Client: A lone tyrosine sits on a strand among the loops of this site, which belongs to a bacterial luciferase domain-containing protein.

The target sequence is: MSNPTAPDAGEPVSDIALPVRQGSRPRTTPTNPHSQLDQMPTPLLSQELAKRIAQLPGIRLGLSGRAPPGTIGFYLKEQDAHGPEEAFLLGLEFAHLHPSPDGSLHLPLPEPLRSKAIASGWAEKHPLAGHPTVSRDIVMVYAPREPAEIEVVVTLVSASWRYARGN

The starting design, an 83-residue minibinder, is: VESIEDLLEEFVRLLDEMERAEERYPDDDEDFLRAFARIQREIYRVFEKIRRRFEDSPGFSDRERERFEALHEQKYRLTRRFL

Structure prediction before any mutation:
Amino acid sequence: MSNPTAPDAGEPVSDIALPVRQGSRPRTTPTNPHSQLDQMPTPLLSQELAKRIAQLPGIRLGLSGRAPPGTIGFYLKEQDAHGPEEAFLLGLEFAHLHPSPDGSLHLPLPEPLRSKAIASGWAEKHPLAGHPTVSRDIVMVYAPREPAEIEVVVTLVSASWRYARGN
Amino acid sequence: VESIEDLLEEFVRLLDEMERAEERYPDDDEDFLRAFARIQREIYRVFEKIRRRFEDSPGFSDRERERFEALHEQKYRLTRRFL
Repeated sequence: MSNPTAPDAGEPVSDIALPVRQGSRPRTTPTNPHSQLDQMPTPLLSQELAKRIAQLPGIRLGLSGRAPPGTIGFYLKEQDAHGPEEAFLLGLEFAHLHPSPDGSLHLPLPEPLRSKAIASGWAEKHPLAGHPTVSRDIVMVYAPREPAEIEVVVTLVSASWRYARGN
Repeated sequence: VESIEDLLEEFVRLLDEMERAEERYPDDDEDFLRAFARIQREIYRVFEKIRRRFEDSPGFSDRERERFEALHEQKYRLTRRFL
């Protein structure tokens, strides 16, 4: 299997391998606000995750435009945003990280990775996915419980980042 | 170049427009969804201009910062069941 964290060329989405997430799926709300309700990260773990995501080339961090205040939005620069409209949450915000204690993310994923992430236990569809106001590609990626899980979450965020870039 | 005061006033006006649209239409009405999409796009455009200045410039007064934060919270309350 290719290295899921390869920096530049990136593994084709169809070839990304995900481990099976151990344990039961986290509890989440059935509609908006869509929140993770258990198996939540420590604040330090969320901070480390955000730091890792910020290292992706061309990303700007800012206040999210569509999530509860305090949510970190991850933005592309306009010049880099070549993906389809479905690859974004709103405008140039392609992903966001909910504040503590939640620590989950919303982001669009392309197929087949979206189905793999859900089947492997790392994600679930946004409850309004396919509604006129919410891209059908948007999932919640569950918060990491430990440092090793950050690697899986970053793999998924990196794929979303590539999708938003048009790669 | 728009002033921060002009942007904040435009933000207020757009949020008022969204609130009126939500009061006028049922949630699943086609006319409402069209209005929501249009108004939300304009709200996002203004939010983005303010956010960039807020993050790129240390020059916001405490009053301007508090006002933006309140409008951001209002924006969330008005849009959260659709976004």

How do the two meet?

Consultant: That tyrosine is target Y75, and it faces the binder's second helix. The third helix lies along the target loop from S64 to P69, and the binder's tail reaches target N32 and T133. All structures and binding outcomes here are computational estimates, and none has been measured.

Client: What is the net effect of changing the binder's Q to K at position 40 and E to D at position 73?

Consultant: A large predicted loss in binding. In the starting design, Q40 on the second helix grazes target L90, and E73 on the third grazes target P69. This candidate cannot be placed reliably on the target, so contacts cannot explain the loss. The starting design remains the parent sequence.

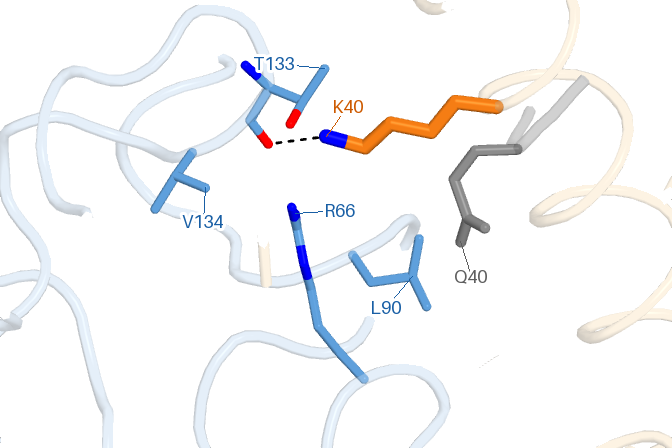
Q to K at position 40, with the old side chain gray, the new one orange and target R66, L90, T133 and V134 blue. Here and below, any dashes link polar atoms that lie close in one sampled model; only those that persist from model to model count as bonds in the text.

Client: Would Y to W at position 76, with R to K at position 80, hurt the binder's grip?

Consultant: No, the predicted grip improves, and this becomes the parent sequence. On the third helix, W76 keeps tyrosine's contacts with target A67, P68 and P69 and also reaches P33. Its broader ring plausibly suits these prolines. In the tail, K80 stays against target P33 but loses a backbone hydrogen bond to N32. The two mutations share the credit.

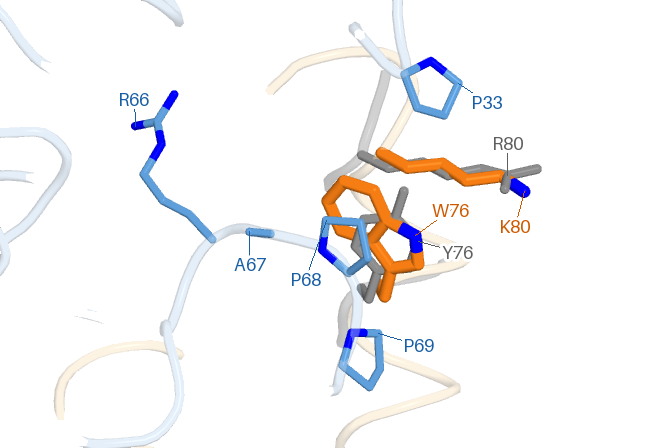
Y to W at position 76 and R to K at position 80, near target P33, A67, P68 and P69.

Client: Is it true that Q to L at position 40 and R to V at position 51 leave binding unaffected?

Consultant: No, binding is expected to drop. L40 meets target L90 as glutamine does. On the second helix, however, R51 lies against target G62, L63 and Y75, whereas V51 only brushes L63. Valine may be too short.

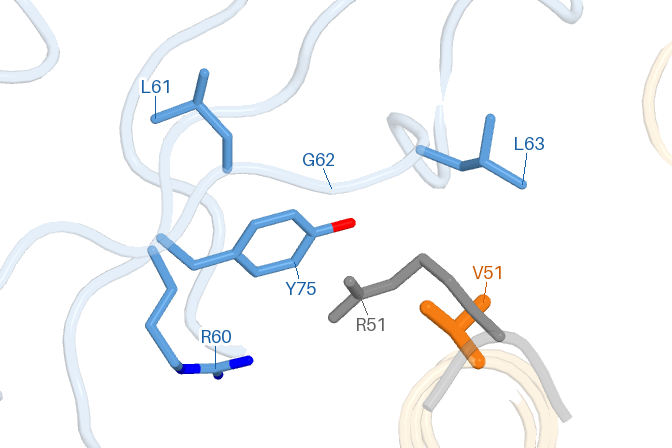
R to V at position 51, near target G62, L63 and Y75.

Client: How do R to I at position 51 and L to G at position 83 affect recognition?

Consultant: Predicted recognition improves, and both carry forward. I51 keeps contact with target Y75 and removes a positive charge near target R60, though valine also removes it, so charge alone seems insufficient. At the tail's end, G83 trades leucine's packing against target R66 and backbone bond to H126 for a backbone hydrogen bond to R66. Either mutation could be responsible.

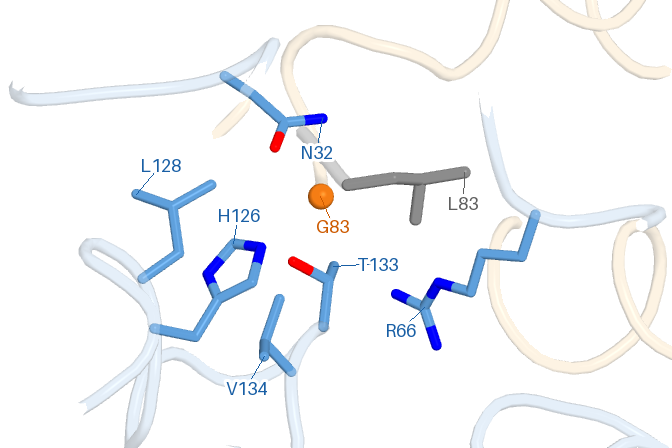
L to G at position 83, near target R66, H126 and T133.

Client: Suppose I claim that E to K at position 55, with R to E at position 81, beats the parent sequence. Do you agree?

Consultant: I disagree; it is predicted to bind worse. E55 on the second helix forms a salt bridge with target R60, which lysine cannot replace, and K55 merely skims target L61. That lost charge pairing is a likely cause, since tail position 81 makes only glancing contact either way.

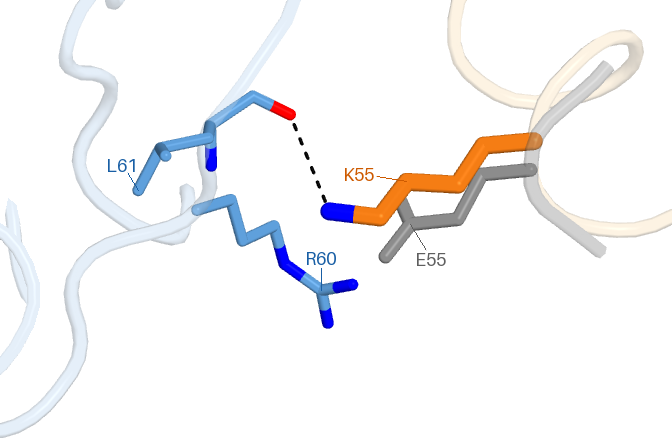
E to K at position 55, near target R60 and L61.

Client: What is the net result of Y to R at position 44 and E to D at position 48?

Consultant: A large loss in computed binding. On the second helix, Y44 nestles among target G65, Y75, L90 and G91, while E48 rests against Y75 and L92. R44 only grazes target L90 and E93, and the shorter D48 holds no lasting contact. Together they appear to leave this patch uncovered.

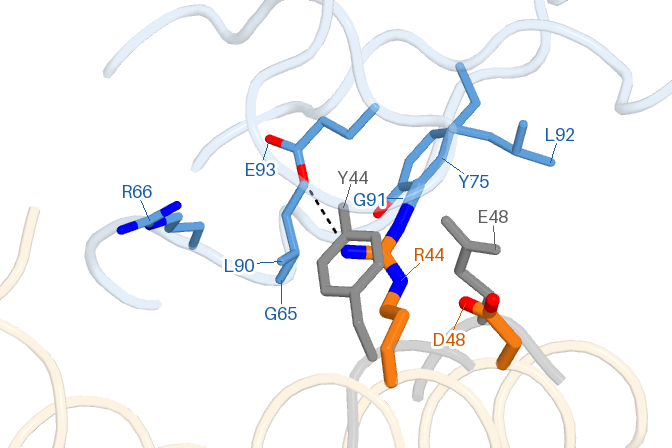
Y to R at position 44 and E to D at position 48, near target Y75, L90, L92 and E93.

Client: Would Y to D at position 44 and E to L at position 55 weaken the grip?

Consultant: Yes, the predicted grip is far weaker, and the binder sits differently. D44 loses the ring's contacts, and L55 meets target A50 instead of pairing with R60. A small charged side chain is probably a poor substitute for tyrosine, though the missing salt bridge may also matter.

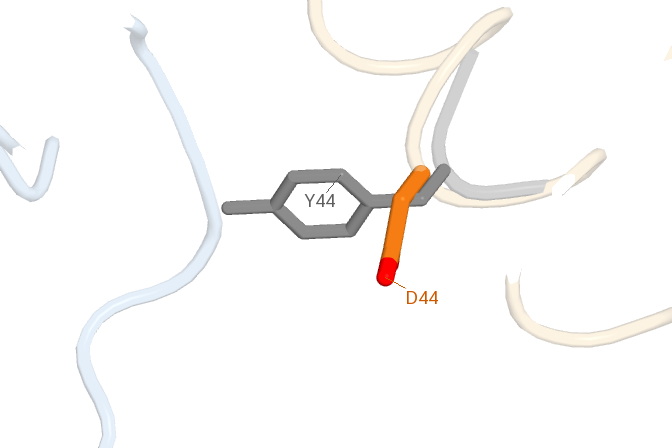
Y to D at position 44, with the old binder laid onto the new pose and no target residue close enough to draw.

Client: Is binding unaffected by R to F at position 52 and E to W at position 73?

Consultant: No, predicted binding rises, making this the parent sequence. On the second helix, R52 puts a positive charge beside target R60. F52 keeps that contact without the repulsion and adds target Y75. W73, like glutamate, meets target P69, but offers the proline an aromatic face. Both changes look sensible, and neither is isolated.

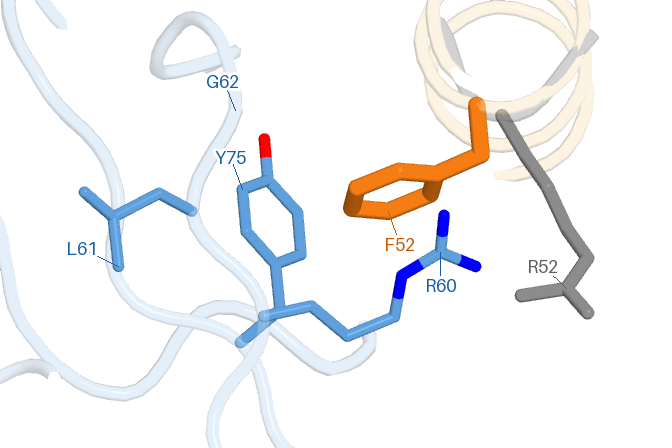
R to F at position 52, near target R60 and Y75.

Client: I wonder what L to F at position 33 and K to P at position 80 do to recognition.

Consultant: Recognition suffers in the prediction. F33 on the second helix adds target H131 to leucine's contact with P132, and P80 keeps the backbone bond to target N32 that K80 makes in the current parent sequence. But binder F82 leaves target T133 and bonds to R66, suggesting a costly tail rearrangement.

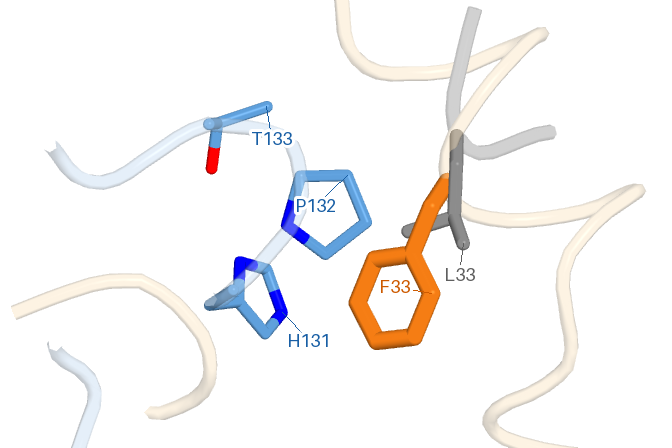
L to F at position 33, near target H131, P132 and T133.

Client: My claim is that E to G at position 48, with F to Y at position 68, makes a better binder. Agree or disagree?

Consultant: Disagree; modelled binding is far worse. G48 gives up contact with target Y75 and L92, including a hydrogen bond to the L92 backbone, and binder Y44 loses its bonds to target Y75 and E93. Glycine may also loosen the helix. Y68 on the third helix sits more firmly against target L63, apparently without compensating.

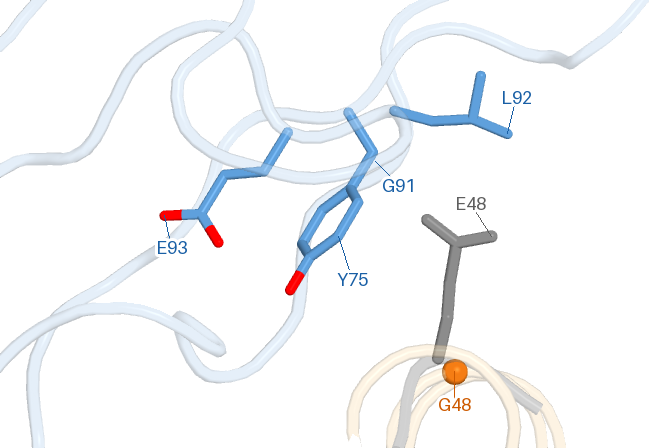
E to G at position 48, near target Y75, L92 and E93.

Client: On balance, what comes of H to K at position 72 and F to Y at position 82?

Consultant: A net loss in predicted binding. H72 on the third helix touches target L63 and P69 and hydrogen bonds to the S64 backbone, while K72 retains only L63. Y82 keeps the backbone bond to target T133 but loses its packing there. The compact histidine ring may fit the loop better than a flexible lysine.

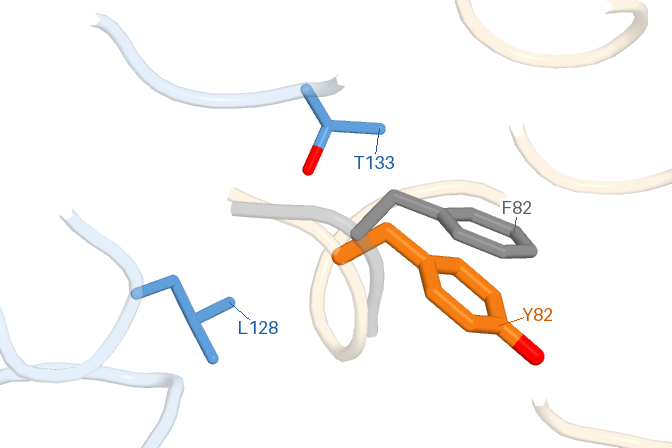
F to Y at position 82, near target L128 and T133.

Client: Would Q to I at position 40 and W to Y at position 76 hurt the grip?

Consultant: Yes, it is expected to weaken. Y76 no longer reaches target P33, consistent with the larger ring being useful. I40 shifts from target L90 to T133, while binder F36 loses T133 and binder Y44 loses target Y75, so either mutation may contribute.

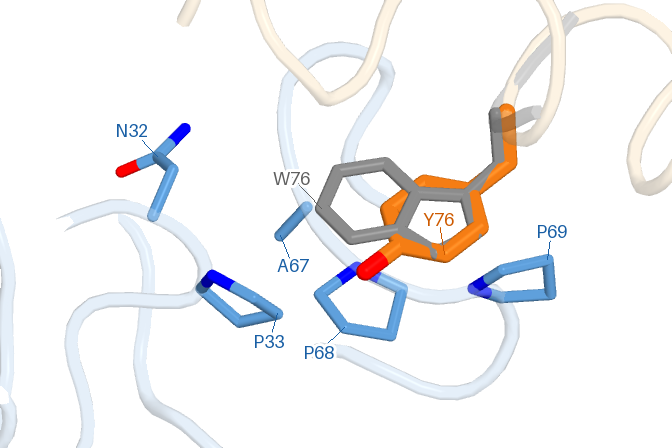
W to Y at position 76, near target P33, A67, P68 and P69.

Client: Is it true that Y to H at position 44 and F to T at position 82 leave binding unchanged?

Consultant: Yes, predicted binding is essentially unchanged, and the parent sequence stays. H44 still lies against target G65, L90 and E93, and bonds to the L90 backbone in place of Y75 and E93. T82 preserves the backbone bond to target T133 without the packing. Another polar ring thus seems acceptable at position 44.

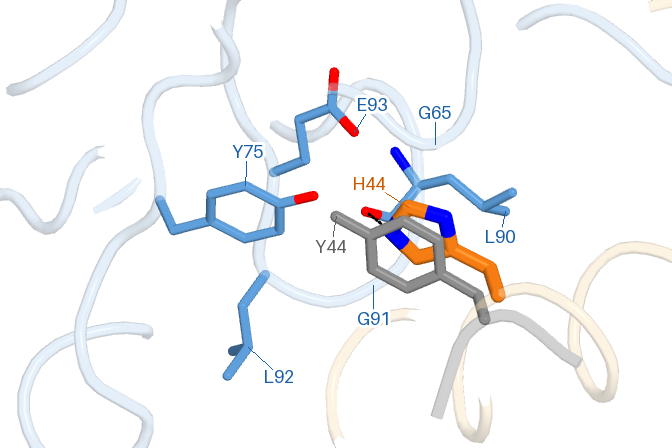
Y to H at position 44, near target G65, Y75, L90 and E93.

Client: Help me understand how Q to G at position 40 and F to Y at position 52 affect recognition.

Consultant: Computed recognition suffers badly. G40 hardly reaches target L90, and Y52 loses target Y75 and only skims R60. Binder R41 also loses its salt bridge to target E85, and binder I51 leaves target G62 and L63. Glycine's flexibility or the added hydroxyl could be unseating the second helix.

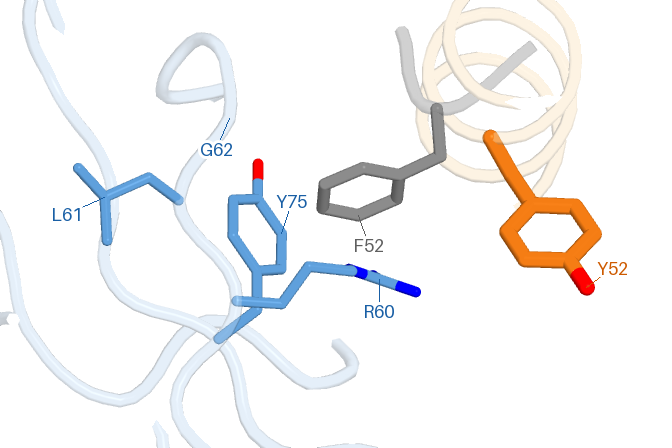
F to Y at position 52, near target R60 and Y75.

Client: Would you agree that I to Y at position 51, with F to M at position 68, improves on the parent sequence?

Consultant: No, it is predicted to bind far worse. I51 fits against target G62, L63 and Y75, whereas Y51 keeps only G62, perhaps because the ring is too bulky. M68 also loses phenylalanine's faint contact with target L63.

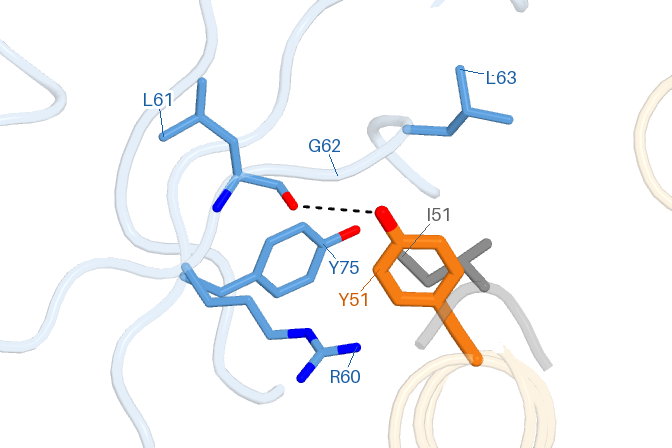
I to Y at position 51, near target G62, L63 and Y75.

Client: What is the net effect of K to V at position 80 and F to M at position 82?

Consultant: Essentially none on predicted binding, so neither carries forward. The backbone bonds to target N32 and T133 persist, M82 still rests on T133, and V80 adds packing against N32 and P33, although the salt bridge to target E85 disappears. Bonding through the backbone may explain the tail's tolerance here.

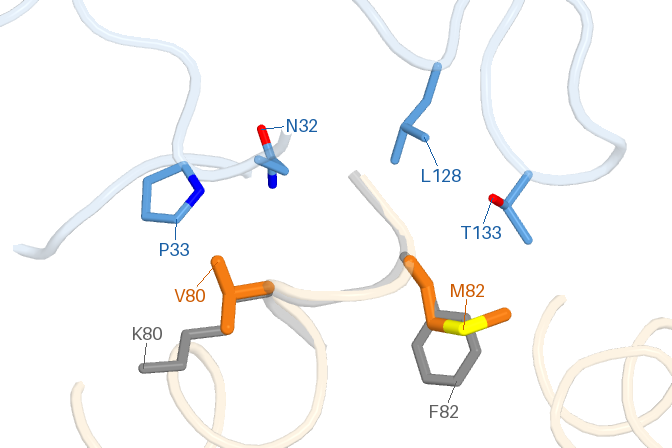
F to M at position 82 and K to V at position 80, near target N32, P33 and T133.

Client: Would W to M at position 73 and R to Y at position 81 loosen the binder's hold?

Consultant: Yes, greatly, according to the prediction. M73 still meets target P69, but neighboring binder H72 loses its bond to target S64. Where R81 only brushes target L128, Y81 makes a backbone bond to R66, and binder F82 moves from target T133 to N32. These indirect shifts may account for the loss.

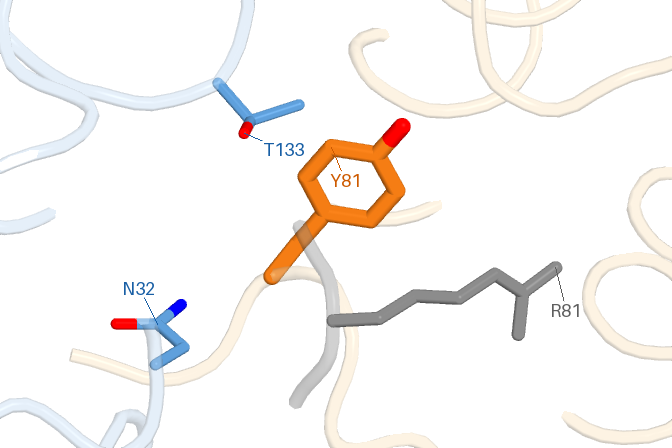
R to Y at position 81, near target N32 and T133.

Client: Do F to L at position 47 and K to S at position 75 leave binding as it is?

Consultant: No, modelled binding drops. F47 on the second helix covers target L63, S64 and G65, while the smaller L47 meets only G65. On the third helix, K75 hydrogen bonds to the target's G65 backbone, which serine seems too short to reach.

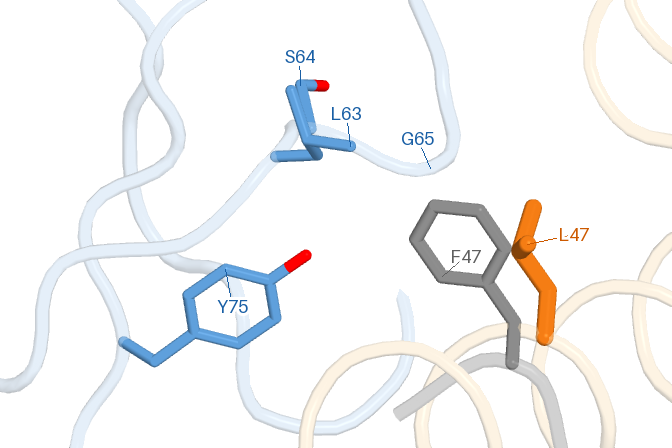
F to L at position 47, near target L63, S64 and G65.

Client: Which candidate comes out best overall?

Consultant: The one combining I51, F52, W73, W76, K80 and G83, which is predicted to bind far better than the start, with a confidently modelled interface.

Its sequence is: VESIEDLLEEFVRLLDEMERAEERYPDDDEDFLRAFARIQREIYRVFEKIIFRFEDSPGFSDRERERFEALHWQKWRLTKRFG

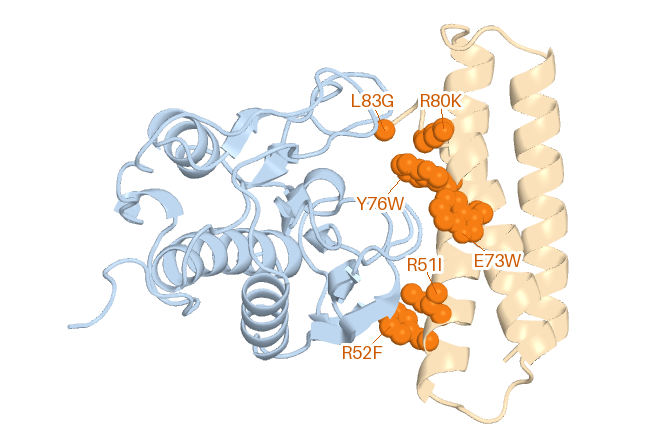
The whole final complex, with the target pale blue, the binder pale orange and side chains that differ from the start as orange spheres.

Client: What does this target want from a binder?

Consultant: Because the mutations come in pairs, individual preferences are inferences. Around target Y75, the predictions favor a polar ring at binder position 44, glutamate at 48 reaching the target's L92 backbone, isoleucine at 51 and phenylalanine at 52, with an acidic side chain near target R60.

Along the target's S64 to P69 loop, they favor binder F47 for packing, H72 and K75 for hydrogen bonds to its backbone, and tryptophans at 73 and 76 against the prolines. Tail side chains have some freedom, but candidates that pull position 82 away from target T133 fare worse.

They argue against arginine or aspartate at 44, shorter side chains at 48, valine or tyrosine at 51, replacing Q40, and placing positive charge beside target R60.